User: The target is a cytosolic protein from Bacillus coahuilensis. The chosen site is a sheet face where oily side chains sit among acids and bases, so a binder must cover the grease without leaving charges unanswered. Here are the chains.
Target: MAFRDMFRRFQQECETSDHHKENTLQTHYYKASVDHVFQSVESLIKANGYTIQTVSKEHGEIMAGKGKVFLVSTILVLRPFEVAVDFKLTTDKGSLTGAYPKLRGEIEEFYKMLDKDLTLVKR
Starting binder: DKREEYLAEREFIISIIEEYRAQGKSVEELAARLEEVEDDEGFRNIASLYLSKQIRKLRREIA
How does the starting design approach that?

Advisor: With three helices. In helix 1, Y6 and L7 lie over the target's M63, F70 and V72, while R10 pairs with the target's E61. In helix 3, L49 covers the target's T74 and F87, and K53, R56 and R60 run along its L76 and L78. All structures and binding changes here come from a structure prediction model, not from a lab, so whether any design really binds is unknown.

User: Take K to L at position 2 with R to K at position 56. Does the binder become less sticky toward the target?

Advisor: No, it is predicted to become stickier, and this design becomes the incumbent. At the start of helix 1, K2 touches the target's F70 and T90 and pairs with its D92. L2 gives up that salt bridge but reaches F70, T90, T91 and D92, plausibly a better match for the oily F70. In helix 3, K56 keeps all of R56's contacts: the salt bridge to the target's D18, the H-bond to Y29 and the packing on L76. The two mutations aren't separated, so neither earns the credit alone.

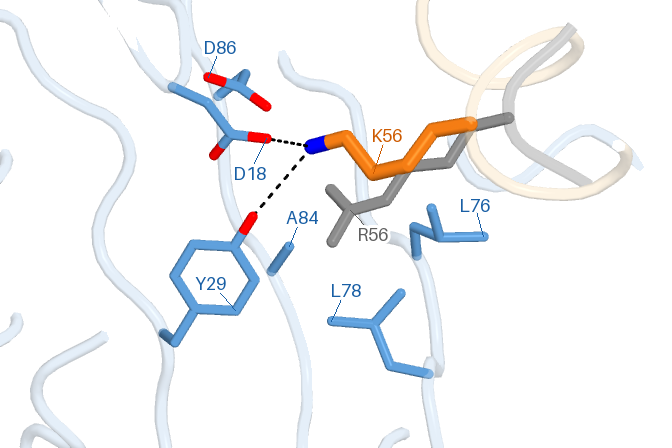
R to K at position 56 beside the target's D18, Y29 and L76, with the old side chain gray, the new one orange and the target's residues blue. Throughout, dashed lines are the polar contacts of just the one model drawn; the text follows the consensus of the predictions, so the two can differ.

User: Claim: with L to I at position 7, the design and the incumbent bind about equally. True or false?

Advisor: True, about equally, by prediction; the incumbent stays. L7 in helix 1 rests on the target's M63, and I7 loses steady contact with it. Y50 also lets go of the target's H59. I7 is still oily, which may be why the loss costs so little.

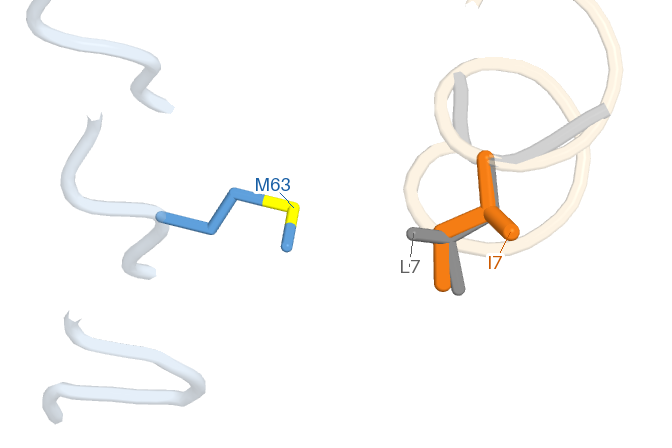
L to I at position 7, near the target's M63.

User: Could L to I at position 49 weaken the interaction?

Advisor: Unlikely; it is predicted to strengthen it, and the design becomes the incumbent. This helix 3 residue keeps its packing on the target's T74, D86, F87 and K88, and I49 adds V72. K56 also gains a salt bridge to the target's D86. As the only mutation, it can take the credit; the extra oily contact is a likely reason.

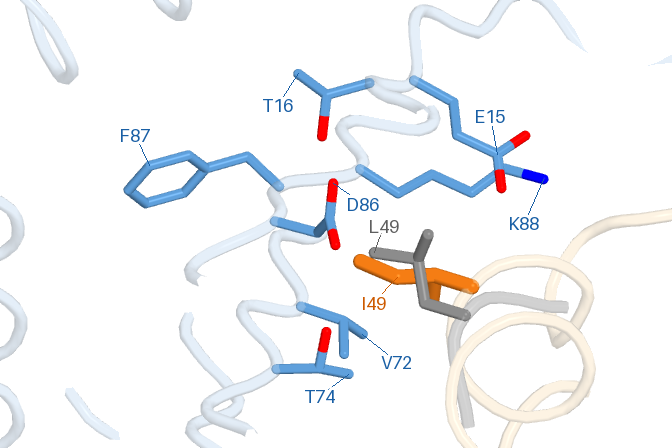
L to I at position 49, among the target's V72, T74, D86, F87 and K88.

User: I'm thinking about L to Q at position 7, I back to L at position 49, and R to E at position 60. Worth it?

Advisor: Probably not; binding is predicted to fall sharply, so the incumbent stays. Q7 only grazes the target's M63, and L49 loses V72. Near the end of helix 3, R60 sits close to the target's R79, a like charge. E60 turns that into a salt bridge but gives up its H-bond to the backbone of L78. Polar Q7 probably suits the oily M63 poorly, though the three effects can't be untangled.

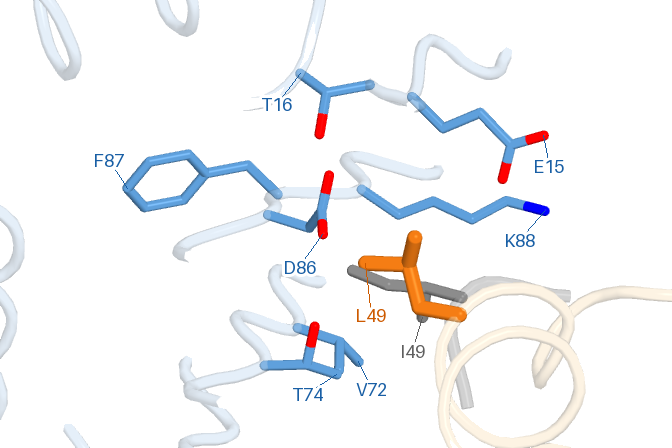
I to L at position 49, facing the target's V72, T74 and F87.

User: Relative to the incumbent, is F to L at position 43, R to E at position 44 and S to Y at position 48 a tighter or a looser binder?

Advisor: Much looser, by prediction, and the incumbent stands. S48, at the start of helix 3, H-bonds to the target's E15 and K88; Y48 only packs against E15. At the end of helix 2, L43 and E44 merely graze the target's E13. Losing the small polar S48 and placing an acid near E13 could both hurt, but the design doesn't separate them.

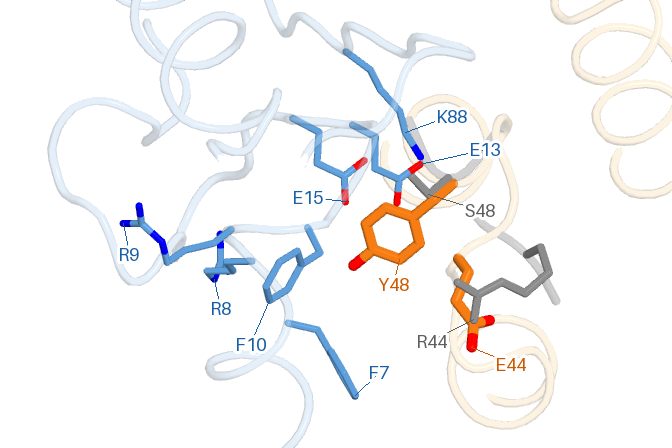
S to Y at position 48 and R to E at position 44, near the target's E13, E15 and K88.

User: With D to R at position 39, R to H at position 60 and A to Q at position 63, does the binder become less sticky?

Advisor: No, it is predicted to become stickier, and this is the new incumbent. H60 keeps both the packing on the target's L78 and the H-bond to its backbone, without R60's like charge close to R79. That relief may help. R39 and Q63 make no steady contact with the target, yet their share is unknown because all three mutations came together.

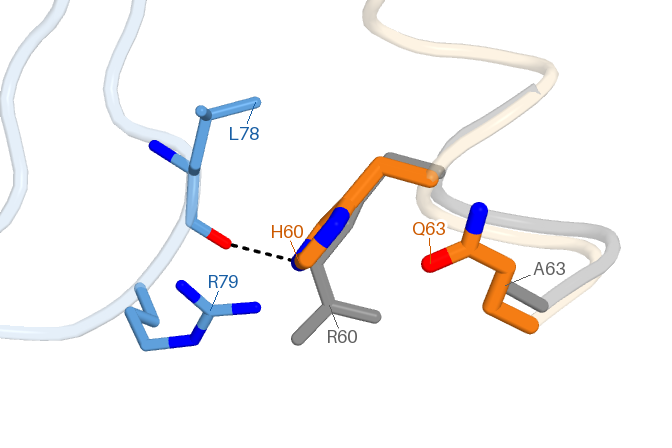
R to H at position 60 and A to Q at position 63, near the target's L78 and R79.

User: Claim: R to G at position 44 leaves the design and the incumbent about equal. True or false?

Advisor: True, about equal by prediction, so the incumbent is unchanged. R44 leans on the target's R8, and G44 touches nothing steadily. A contact between two positive side chains is probably worth little, which would fit.

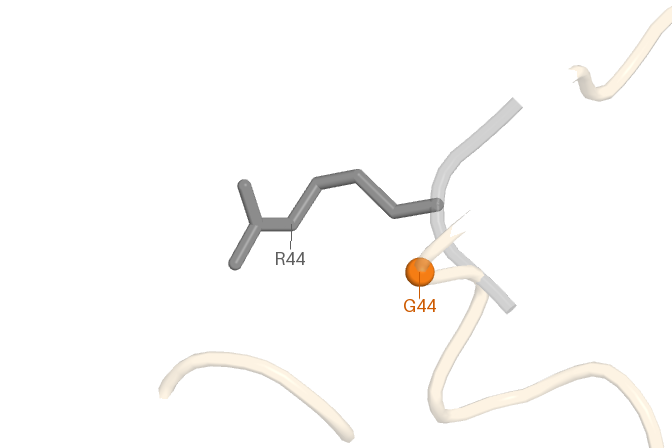
R to G at position 44, with no target residue close enough to be drawn.

User: Could R to A at position 3 weaken the interaction?

Advisor: Unlikely; it is predicted to stay similar, and the incumbent remains. In helix 1, R3 H-bonds to the target's T54 and packs on F70. A3 loses the H-bond but still touches F70. That H-bond seems to add little here.

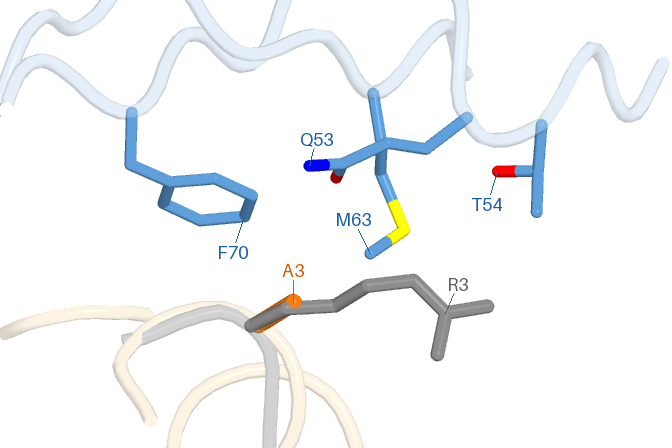
R to A at position 3, near the target's Q53, T54 and F70.

User: What about L to P at position 2, F to P at position 43 and H to F at position 60? Worth it?

Advisor: Not for binding; no change is predicted, and the incumbent stays. P2 keeps only F70 of L2's contacts. F43 leaves the target's M1, while P43's backbone H-bonds to K88. F60 swaps H60's H-bond to the L78 backbone for packing on L78 and R79. I49 also loses its backbone H-bond to the target's E15. Gains and losses may offset, but the contacts don't settle it.

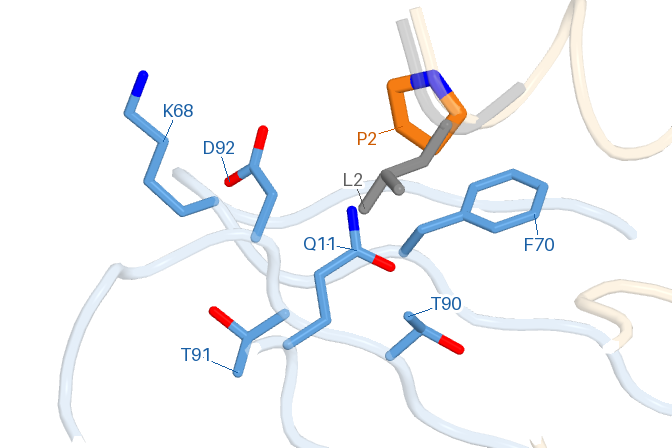
L to P at position 2, near the target's F70, T90, T91 and D92.

User: Is Y to H at position 6, L to K at position 7 and F to Q at position 43 tighter or looser than the incumbent?

Advisor: Much looser, by prediction, so the incumbent holds. H6 keeps Y6's H-bond to the target's E61 and its packing on M63, F70 and V72. K7 still lies on M63, and Q43 loses M1. The contact list barely changes, so it doesn't explain the size of the drop; a charged K7 against oily M63 is one plausible cause.

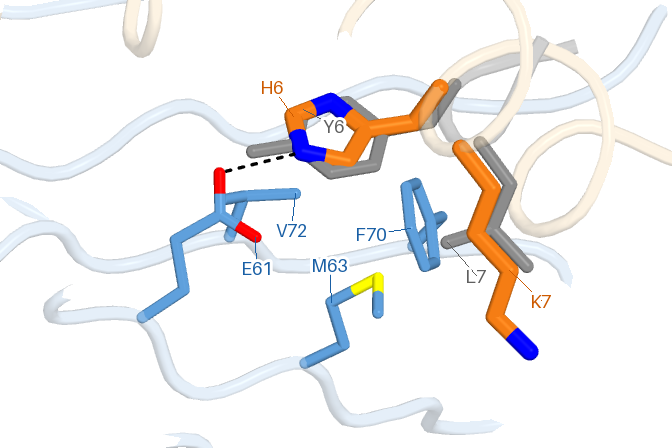
Y to H at position 6 and L to K at position 7, over the target's E61, M63, F70 and V72.

User: With G to S at position 42, F to Y at position 43 and K to W at position 53, does the binder become less sticky?

Advisor: No, it is predicted to be equally sticky, and the incumbent stays. In helix 3, K53 H-bonds to the backbone of the target's H59 and packs on G60, T74 and L76. W53 keeps that packing, adds H59, and H-bonds to the backbone of I75 instead. S42 and Y43 have no steady contact, and K56 loses its H-bond to Y29. The broad W53 seems able to stand in for K53 here.

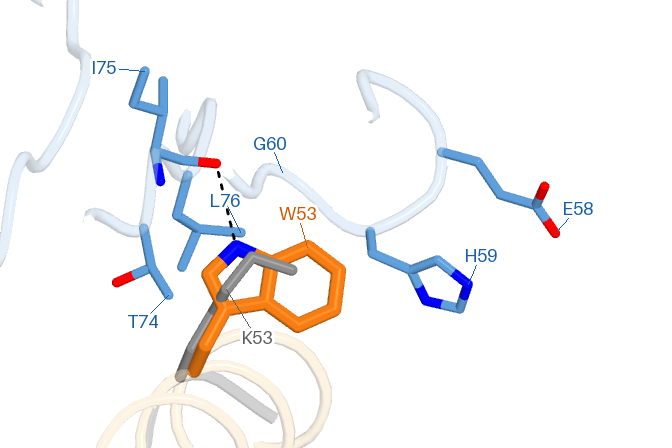
K to W at position 53, among the target's H59, G60, T74, I75 and L76.

User: Claim: I to A at position 46 binds about as well as the incumbent. True or false?

Advisor: True, about equally, by prediction; the incumbent is kept. I46, in the loop before helix 3, packs on the target's T90. The smaller A46 only brushes K88. That edge contact appears to carry little weight.

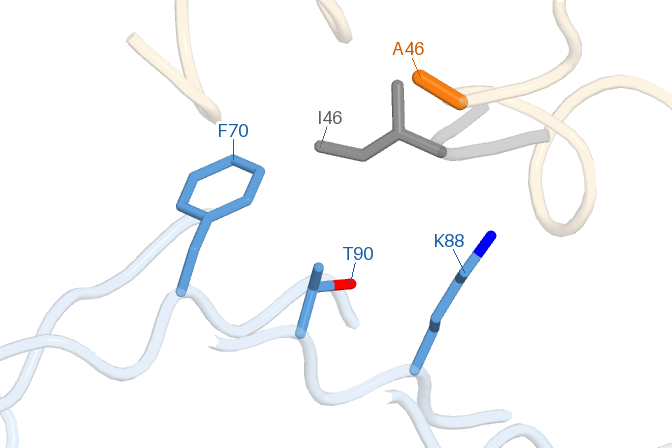
I to A at position 46, near the target's F70, K88 and T90.

User: Could E to A at position 11, N to L at position 45 and I to A at position 62 weaken the interaction?

Advisor: Unlikely; they are predicted to strengthen it, and this design becomes the incumbent. L45, in the loop, keeps the backbone H-bond to the target's K88 that N45 makes, and I46's backbone gains one to K88 too. A11 and A62, like the residues they replace, have no steady target contact. The added H-bond may contribute, but the contacts don't show which mutation matters.

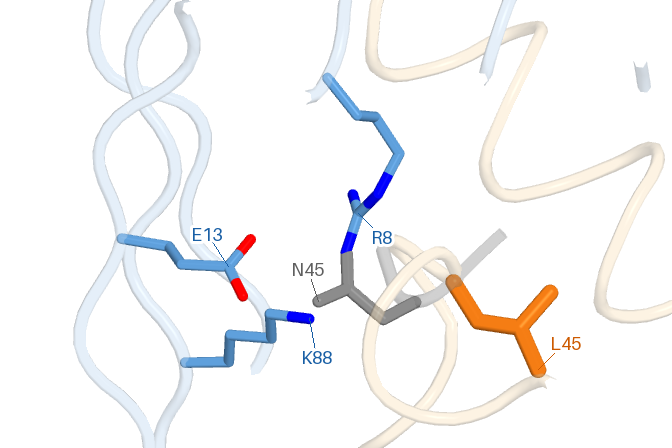
N to L at position 45, near the target's R8, E13 and K88.

User: I'm considering E to L at position 9 with R to Q at position 10. Worth it?

Advisor: Probably not; binding is predicted to fall, and the incumbent stays. In helix 1, R10 packs on the target's H59 and E61 and forms a salt bridge with E61. Neutral Q10 keeps only an H-bond to E61, a likely reason for the loss. L9 touches nothing steadily, but its effect isn't isolated.

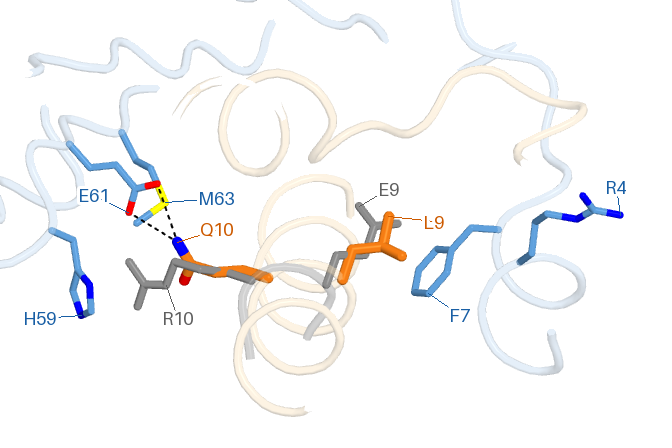
R to Q at position 10 and E to L at position 9, near the target's H59 and E61.

User: Is Y to F at position 6, F to H at position 43 and I to S at position 49 tighter or looser than the incumbent?

Advisor: Much looser, by prediction, so the incumbent remains. F6 keeps Y6's packing on the target's M63, F70 and V72 but loses the H-bond to E61. S49 H-bonds to E15 but drops all of I49's packing on V72, T74, D86, F87 and K88. H43 merely grazes R8 and E13. The lost oily cover at position 49 is a likely contributor, though the mutations came together.

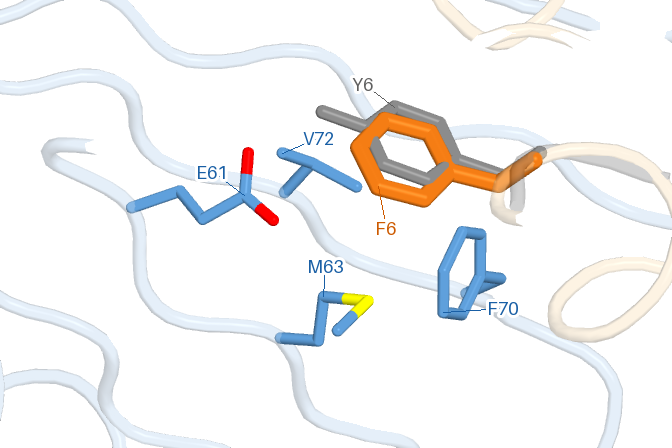
Y to F at position 6, over the target's E61, M63, F70 and V72.

User: With E to D at position 9, R to K at position 44 and H to F at position 60, does the binder become less sticky?

Advisor: No, equally sticky by prediction, and the incumbent stays. D9 and K44 keep the charges of E9 and R44, and neither position has steady target contact. F60 again trades the H-bond to the L78 backbone for packing on L78 and R79. That exchange may roughly balance.

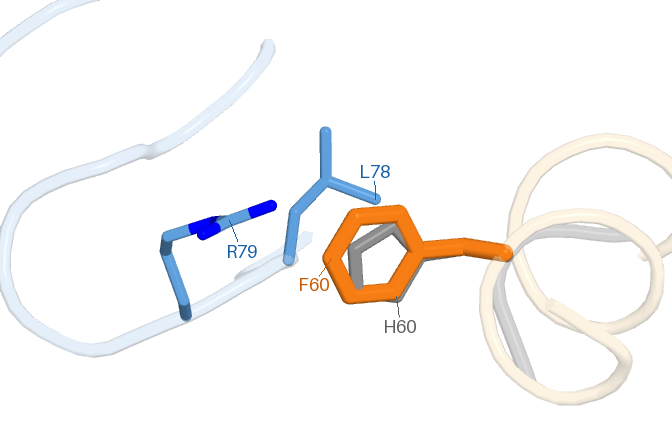
H to F at position 60, near the target's L78 and R79.

User: Claim: L to P at position 7, F to L at position 43 and K to R at position 53 match the incumbent. True or false?

Advisor: False; the design is predicted to bind much worse, and the incumbent stays. P7 loses the target's M63, while R53 keeps the H-bond to the H59 backbone and the packing on T74 and L76. L43 has no steady contact. The binder also settles differently on the target, and R3 loses its H-bond to T54. Proline tends to disrupt a helix, so P7 is a reasonable suspect, not a proven one.

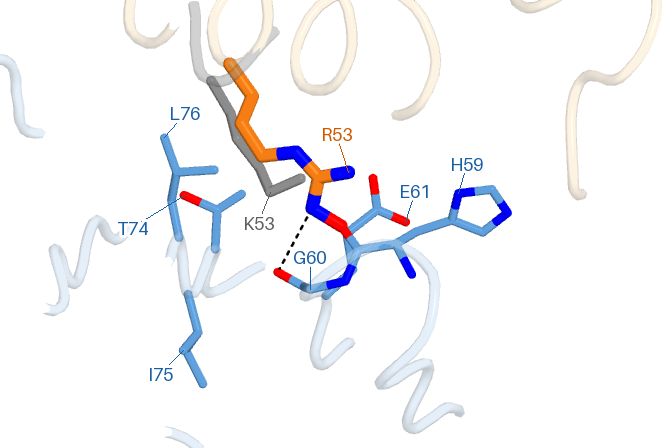
K to R at position 53, among the target's H59, G60, T74 and L76.

User: Could R to K at position 3, E to K at position 9 and R to H at position 10 weaken the interaction?

Advisor: Yes, they likely weaken it, and by a lot; the incumbent is kept. K3 holds on to the target's F70 but loses Q53 and the H-bond to T54. H10 keeps an H-bond to E61 and touches M63, but the salt bridge is gone. K9 has no steady contact. The binder shifts on the target, and L2 and I46 both lose F70. Losing R10's salt bridge may contribute, but the three mutations aren't separated.

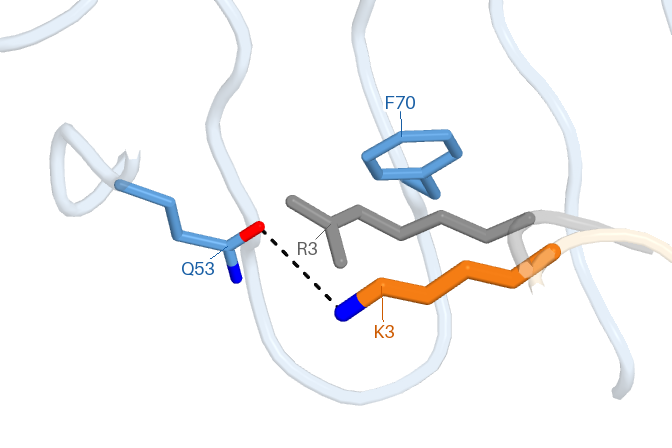
R to K at position 3, near the target's Q53 and F70.

User: Which design is best overall, then, and what does this target want from a binder?

Advisor: The best is the incumbent set by the mutations at positions 11, 45 and 62, which also carries the earlier gains. It is predicted to bind far better than the start.
Best binder: DLREEYLAERAFIISIIEEYRAQGKSVEELAARLEEVERDEGFRLIASIYLSKQIKKLRHEAQ

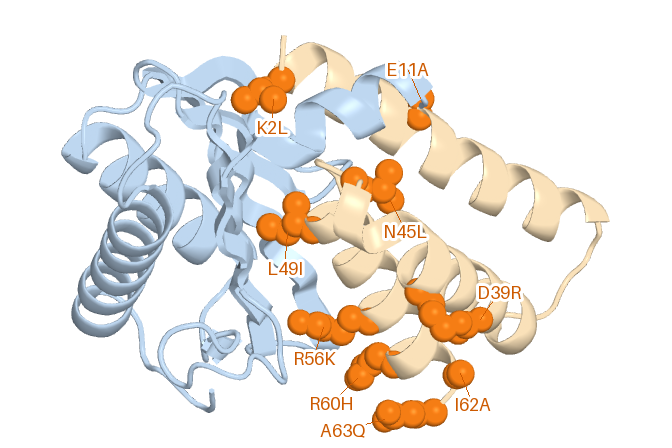
The whole final complex, with the target pale blue, the binder pale orange and the side chains that differ from the start as orange spheres.

The predictions favor an oily core with charges answered at its edge. Position 49 wants a branched oily side chain: I beats L when tested alone, and S appears only in a much weaker design. Position 7 should stay oily, since I matches L, while Q, K and P all appear in designs that fall sharply. Y6 is worth keeping for its packing on F70 and its H-bond to E61, though neither H nor F was tested alone there.

Around that core, R10 suits the acidic E61; both designs that replace it are predicted to be weaker, always with other mutations present. S48 answers E15 and K88, and K56 answers D18 and D86. Position 53 tolerates K or W, and position 60 tolerates H or F. L2 goes with a gain, but P2 costs nothing visible in its combination. R3, R44 and I46 look open to change, as trimming each one alone makes little difference, though that doesn't clear every replacement. What to avoid is polar or charged side chains over M63, lost oily cover near V72 and F87, and an acid beside E13, the last seen only in combination.